# Editing a minibinder against an OB domain-containing protein

The target is an OB domain-containing protein.

Target sequence: MTNPSHYSKRKISDINPANDFKVKVMGIVVDKKDDTLVIDDGSAKLQVFADLPNIIDTISLNQLVRVFGSVMPVDNGFELKADILQDLSDLNVNLYKKVDELYNKMGV

Starting binder sequence: SNPVMEDILDLVAGGASLETLVQFALIQFKGEKTVASRLKAFQKMVKELIKKVKDKEIKKKLKDLYNFLEEKIKEEEQ

Computed backbone of the complex, before any changes:
């Protein structure tokens, strides 16, 4: 029996591929090619492999996205394999702030 | 704290469709043997999260998810 695992919230620069296996990151799309995105959260850039064709076609450069994904070691670093890719370009700021407040009250 | 509940809230805050939330459940509860049991485990978490949330808008979205999961579970058990 496998317990459900959560995605650890990370700045890209703080991802440690030795200890971080599933992460969620938020950033701006700065490059898009085929099934690959590059996102920038201000701390670093991260290559994201997203075999999610219906979603990736809707994502544009300079959009804010959140990626829930698996850390994949590669030569000289790591990349992220996306499980879920959220387009946050039309984010309901009020709802997002309410969820942020719930985070603070729930801990973690 | 329950970090899977935080993932649920992040998905909801980001505007995730009900279908995306079902996909999340199938990924996160792979330890359950059937699709129906994965959805039931997720629905139980959603019910607990509804109890913790005070905001009416978030609570409504979670109740909609609960009801959607109920329908999907019935479909899987037919």

All structures and effects on binding described here are computed predictions, and none comes from a laboratory measurement.

## Contacts from helices 1, 2 and 4

Design 1 combines E6Y, A13L, F24L and K30E, and is predicted to improve binding greatly. In binder helix 1, Tyr6 keeps glutamate's contacts with target Tyr103 and Val108. Binder Leu13 lies against target Leu95 and Val99, where alanine met Tyr96 and Val99, and may fill this nonpolar patch better. In helix 2, Leu24 keeps target Ile84 but gives up Tyr7, while binder loop residue 30 has no lasting contact before or after. No single edit can be credited, and all four carry forward in the parent, the best design so far.

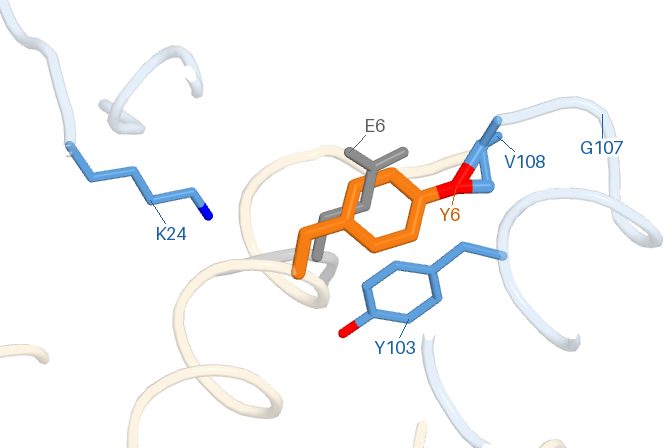
E6Y beside target Tyr103 and Val108, with the old side chain gray, the new one orange and target residues blue. Dashes in these pictures mark polar contacts in a single prediction; the text follows the consensus of the predictions, so the two can differ.

Design 2, with S1H, L13V, I27R and I58V, is inferior to the parent by the score. Binder Arg27 trades isoleucine's packing against target Tyr7 and Ile84 for a salt bridge to Asp83 and a backbone hydrogen bond to Ser5. Binder His1 bonds to the target Met106 backbone, and both valines retain their predecessors' partners. Lost nonpolar packing may outweigh the new polar contacts, and the parent stays.

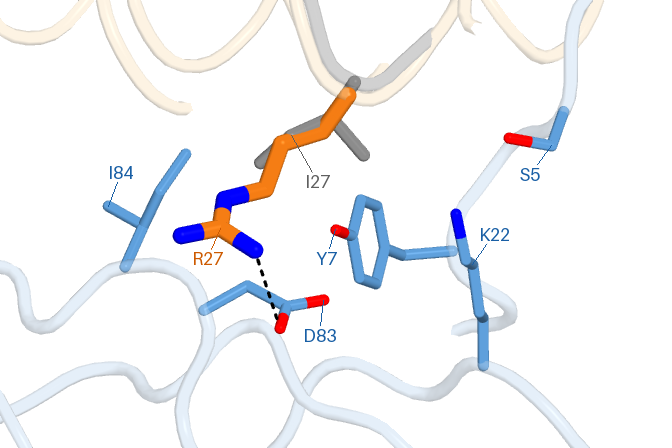
I27R with target Ser5, Tyr7, Asp83 and Ile84.

Design 3 makes I58L, which is predicted to be harmless but no help. In binder helix 4, isoleucine rests on target Leu95, whereas leucine only grazes Leu95 and Val99. A close fit here seems dispensable, and the edit is not kept.

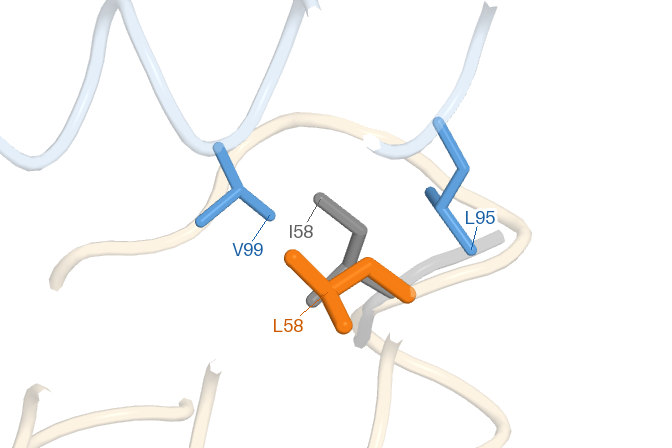
I58L near target Leu95 and Val99.

Design 4, Q28E, leaves predicted binding about level and is set aside. This helix 2 residue loses a hydrogen bond to the backbone of target Ser5 and instead leans on Ser5 and Tyr7. Its separate backbone-to-backbone bond with Ser5 survives, which may explain the tolerance.

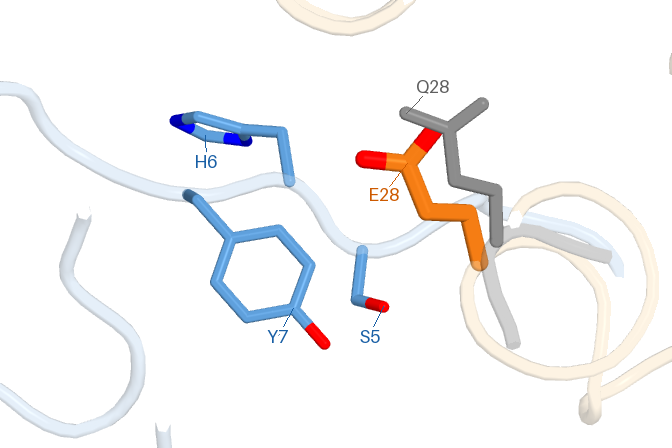
Q28E alongside target Ser5, His6 and Tyr7.

Design 5 pairs I27V with E57K and is expected to hurt. The shorter binder Val27 touches target Tyr7 and Asp83 but no longer Ile84, and binder Lys57 loses glutamate's contact with target Leu95. As in design 2, position 27 leaves Ile84, though the charge reversal could also matter. Neither edit is kept.

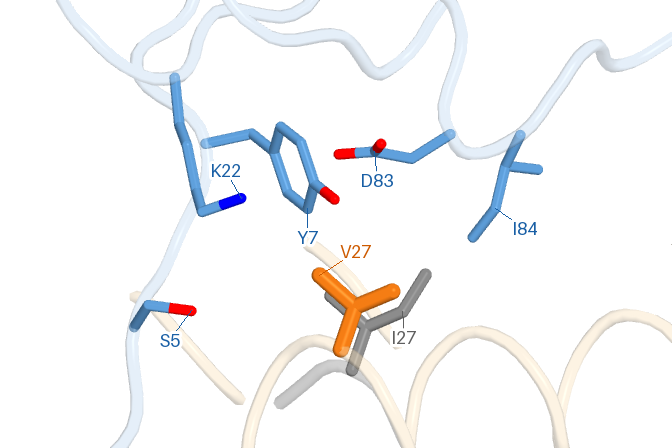
I27V among target Tyr7, Asp83 and Ile84.

## Around binder position 10

Design 6 introduces D10K, a large predicted loss. In the parent, Asp10 of helix 1 forms a salt bridge with target Lys24, lies against Arg66, and makes backbone hydrogen bonds with Arg66 and Gln86. The lysine variant cannot be placed reliably on the target. Repulsion is a plausible cause, since the edit puts a positive charge beside two basic residues.

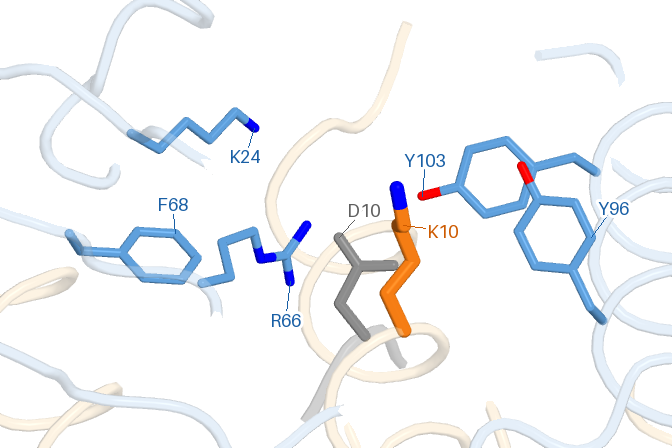
D10K with target Lys24, Arg66 and Tyr103.

Design 7 tries D10Y, which is predicted to impair binding severely. The arrangement of the complex is again uncertain. Tyrosine is neutral, so repulsion cannot explain both results. Both replacements remove the carboxylate that pairs with target Lys24 and add bulk, suggesting that the site prefers a small acid.

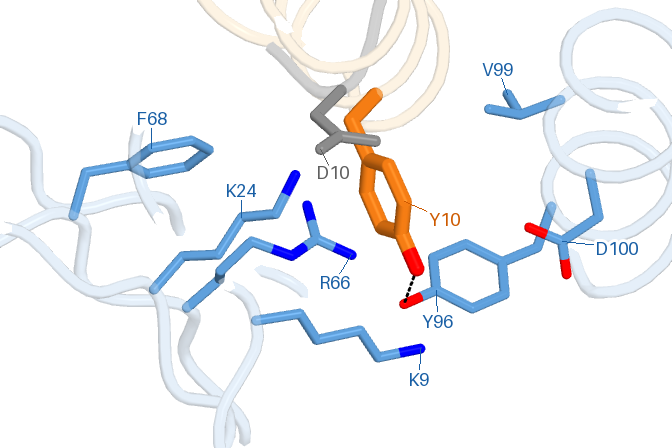
D10Y with target Lys24, Arg66, Phe68 and Val99.

Design 8 brings together Y6E, D10E, L13E and Q28M, and is far inferior by the score. No dependable complex emerges, so the new contacts are unknown. Binder Glu10 keeps the charge but reaches farther, and Glu13 puts a charge where leucine met target Leu95 and Val99. Either could be costly, but neither is separated from the edits at binder positions 6 and 28. Design 1 remains the parent.

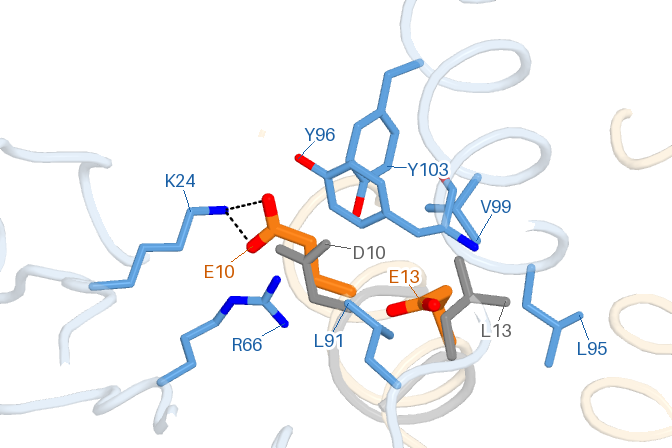
D10E and L13E with target Lys24, Arg66, Leu95 and Val99.

## Helix 2 and the interface rim

Design 9 makes E57D, and the prediction is essentially unchanged. The shorter acid in binder helix 4 no longer holds contact with target Leu95, so that contact appears to contribute little. The parent keeps Glu57.

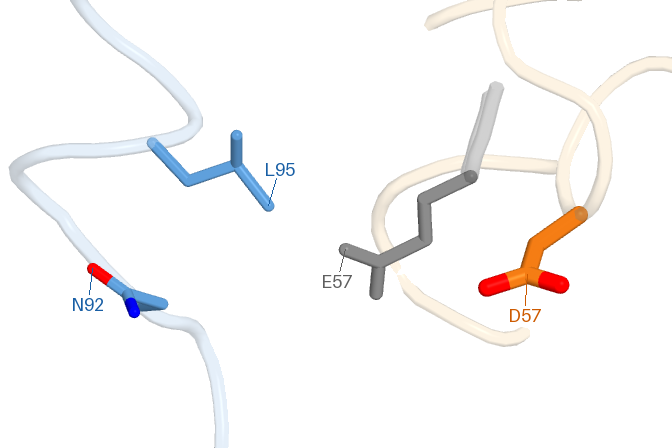
E57D near target Asn92 and Leu95.

Design 10, with Q23K and M45V, gives a predicted gain. In binder helix 2, Gln23 has no regular partner on the target, but lysine donates a hydrogen bond to the backbone of target Asp83. Its long, flexible side chain suits reaching a backbone carbonyl. Residue 45, in binder helix 3, stays off the interface either way. The new bond is the visible explanation, although Val45 could act through the binder's fold. Both edits enter the new parent.

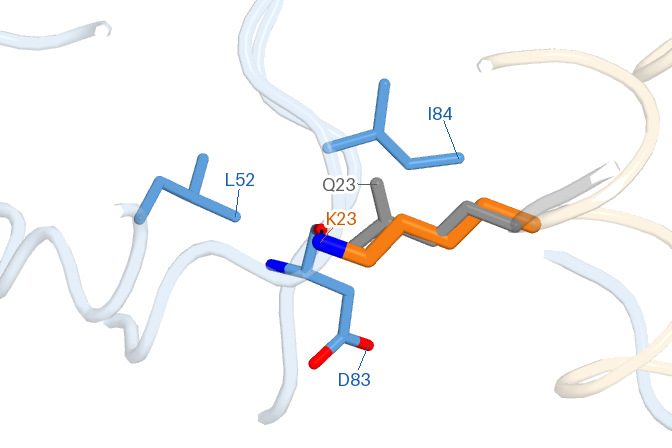
Q23K beside target Leu52, Asp83 and Ile84.

Design 11 applies P3S, G15L, L24Y and Q28E, which together are expected to hurt badly. Binder Ser3 adds a hydrogen bond to target His6, Tyr24 adds contact with target Tyr7, and loop residue Leu15 merely brushes target Asp90. However, binder Glu28 now bonds to the target His6 backbone and lacks the backbone pairing with Ser5 that it kept in design 4. Binder Val4 and Phe29 also leave target Pro4. The combination may unsettle the fit along the target's N-terminal loop, and it is discarded.

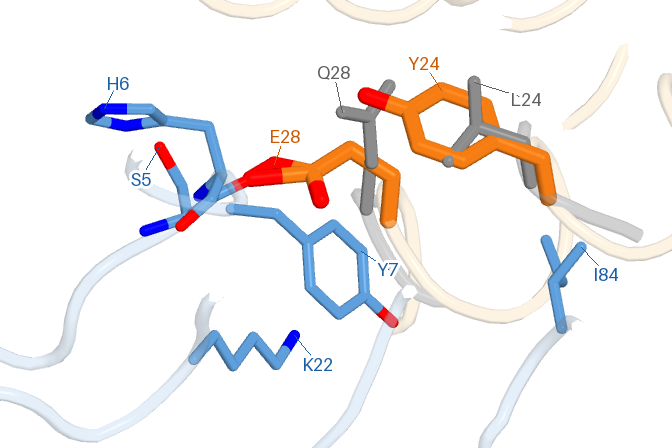
Q28E and L24Y with target Ser5, His6, Tyr7 and Ile84.

## The face of helix 1 and its neighbours

Design 12 makes Y6E, restoring the starting residue, and is predicted to be helpful. Binder Glu6 gives up the ring's packing against target Tyr103 and Met106, but retains the Val108 contact and the backbone hydrogen bond to Tyr103. Nearby, binder Asp7 regains target His6, and binder Asp10 adds a backbone hydrogen bond to target Tyr103. Helix 1 may seat better without the ring, which suggests that design 1 owes its gain to its other edits. This design becomes the parent.

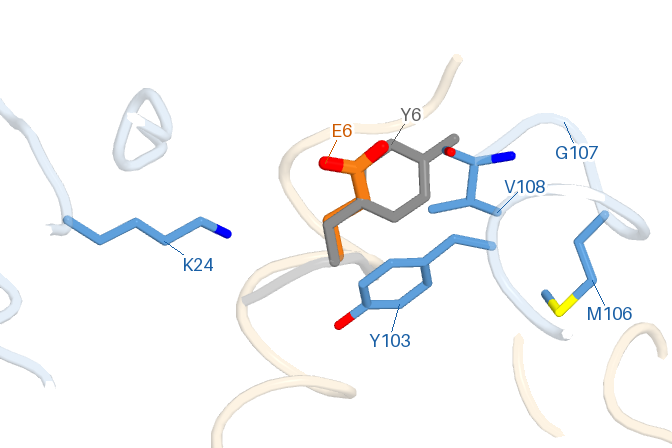
Y6E beside target Tyr103, Met106 and Val108.

Design 13 carries E6V, L13V, L24Y and I27M, and the predicted loss is large. Binder Val13 and Tyr24 reach additional target side chains, but Val6 loses the backbone hydrogen bond to target Tyr103. Binder Met27 keeps target Ile84 while losing Tyr7 and its bond to Ser5. Backbone bonds from binder Gln28 to target Ser5 and binder Asp10 to target Gln86 also disappear. Extra nonpolar contact apparently cannot replace these bonds, and the parent stands.

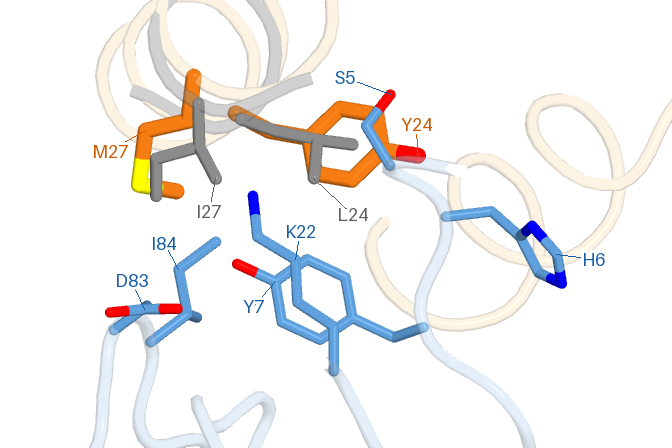
I27M and L24Y with target Ser5, Tyr7, Asp83 and Ile84.

Design 14 combines M5L, D10W, E30W and E32V, and is predicted to be very harmful. The binder has no trustworthy placement. In the parent, residues 5, 30 and 32 only skim the target, whereas Asp10 bonds with target Lys24, Arg66, Gln86 and Tyr103. Given designs 6 and 7, replacing that acid with bulky tryptophan is the likeliest cause.

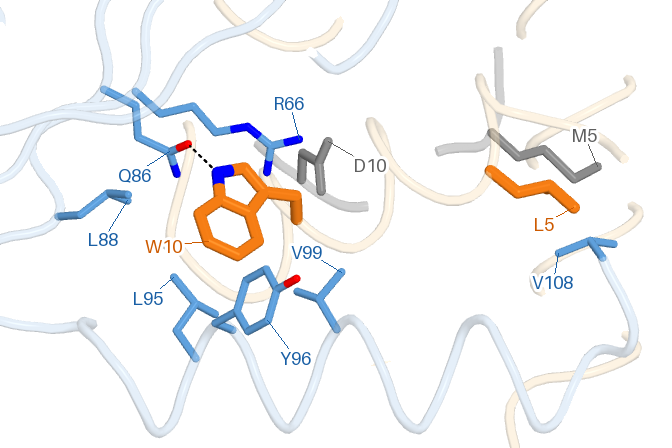
D10W and M5L with target Arg66, Gln86, Val99 and Val108.

Design 15, L11K with Q28P, is predicted to impair binding sharply, and its position on the target is unresolved. The parent's Leu11 nestles against target Phe68 and Ile84, a nonpolar setting ill suited to lysine. Proline lacks a backbone amide hydrogen and could distort helix 2 or its pairing with target Ser5. Either edit might be responsible, and neither is retained.

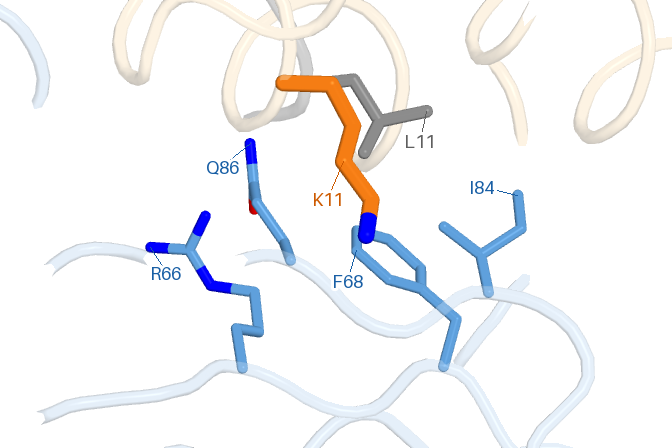
L11K, laid onto the parent's pose, with target Arg66, Phe68, Ile84 and Gln86.

## Helix 4 and the binder's N-terminus

Design 16 repeats I58L on the present parent and is expected to be neutral. Isoleucine now contacts target Leu102, and leucine shifts to Val99. Exchanging one nonpolar partner for another on the same target helix seems an even trade, and the binder keeps Ile58.

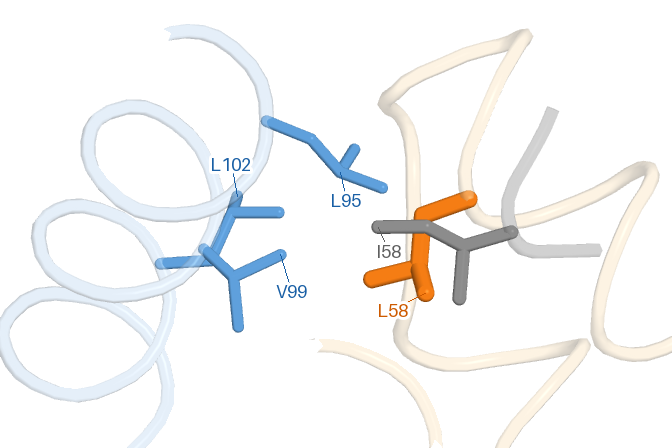
I58L with target Leu95, Val99 and Leu102.

Design 17 makes S1E, which is inferior by the score. Binder Ser1 tucks against target Gly107 and Val108, while glutamate makes only glancing contact with these and Met106. A larger, charged side chain may fit poorly against the target's tail, and the edit is dropped.

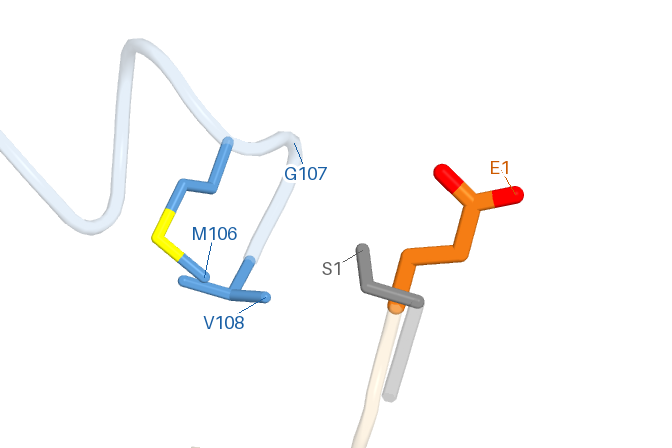
S1E near target Met106, Gly107 and Val108.

## The whole interface

Design 12 is the best overall, with a confidently modelled interface and far better predicted binding than the start. It carries A13L, Q23K, F24L, K30E and M45V.

Final binder sequence: SNPVMEDILDLVLGGASLETLVKLALIQFEGEKTVASRLKAFQKVVKELIKKVKDKEIKKKLKDLYNFLEEKIKEEEQ

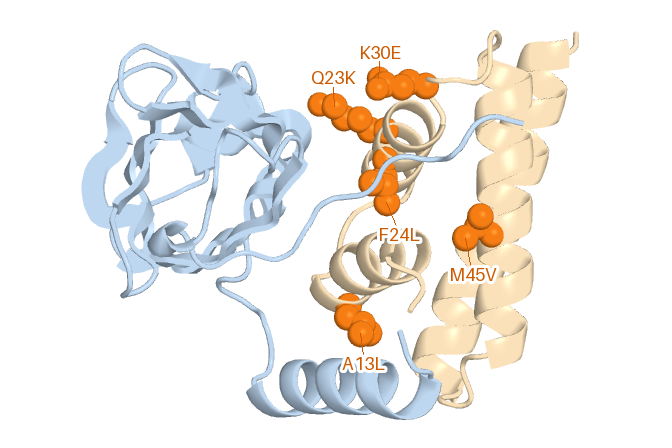
The final complex, with the target pale blue, the binder pale orange and side chains that differ from the start as orange spheres.

The predictions most clearly favor aspartate at binder position 10, facing target Lys24 and Arg66. Around it, the favored helix 1 has Glu6 rather than tyrosine, the unedited Asp7 also paired with target Lys24, and nonpolar side chains at 11 and 13. Leucine serves at both, against target Phe68 and Ile84 and against Val99 respectively.

In helix 2, the predictions favor Lys23 reaching the target Asp83 backbone, aliphatic Leu24 and Ile27 over target Ile84, and a residue 28 whose backbone stays paired with target Ser5. Most of this evidence comes from grouped edits. Binder positions 57 and 58 tolerate conservative swaps, and position 1 prefers serine to glutamate.

The changes to avoid are basic or aromatic residues at binder position 10 and, less certainly, charges at 11, 13 or 27, proline at 28, and combinations that add side-chain contact at the expense of backbone hydrogen bonds.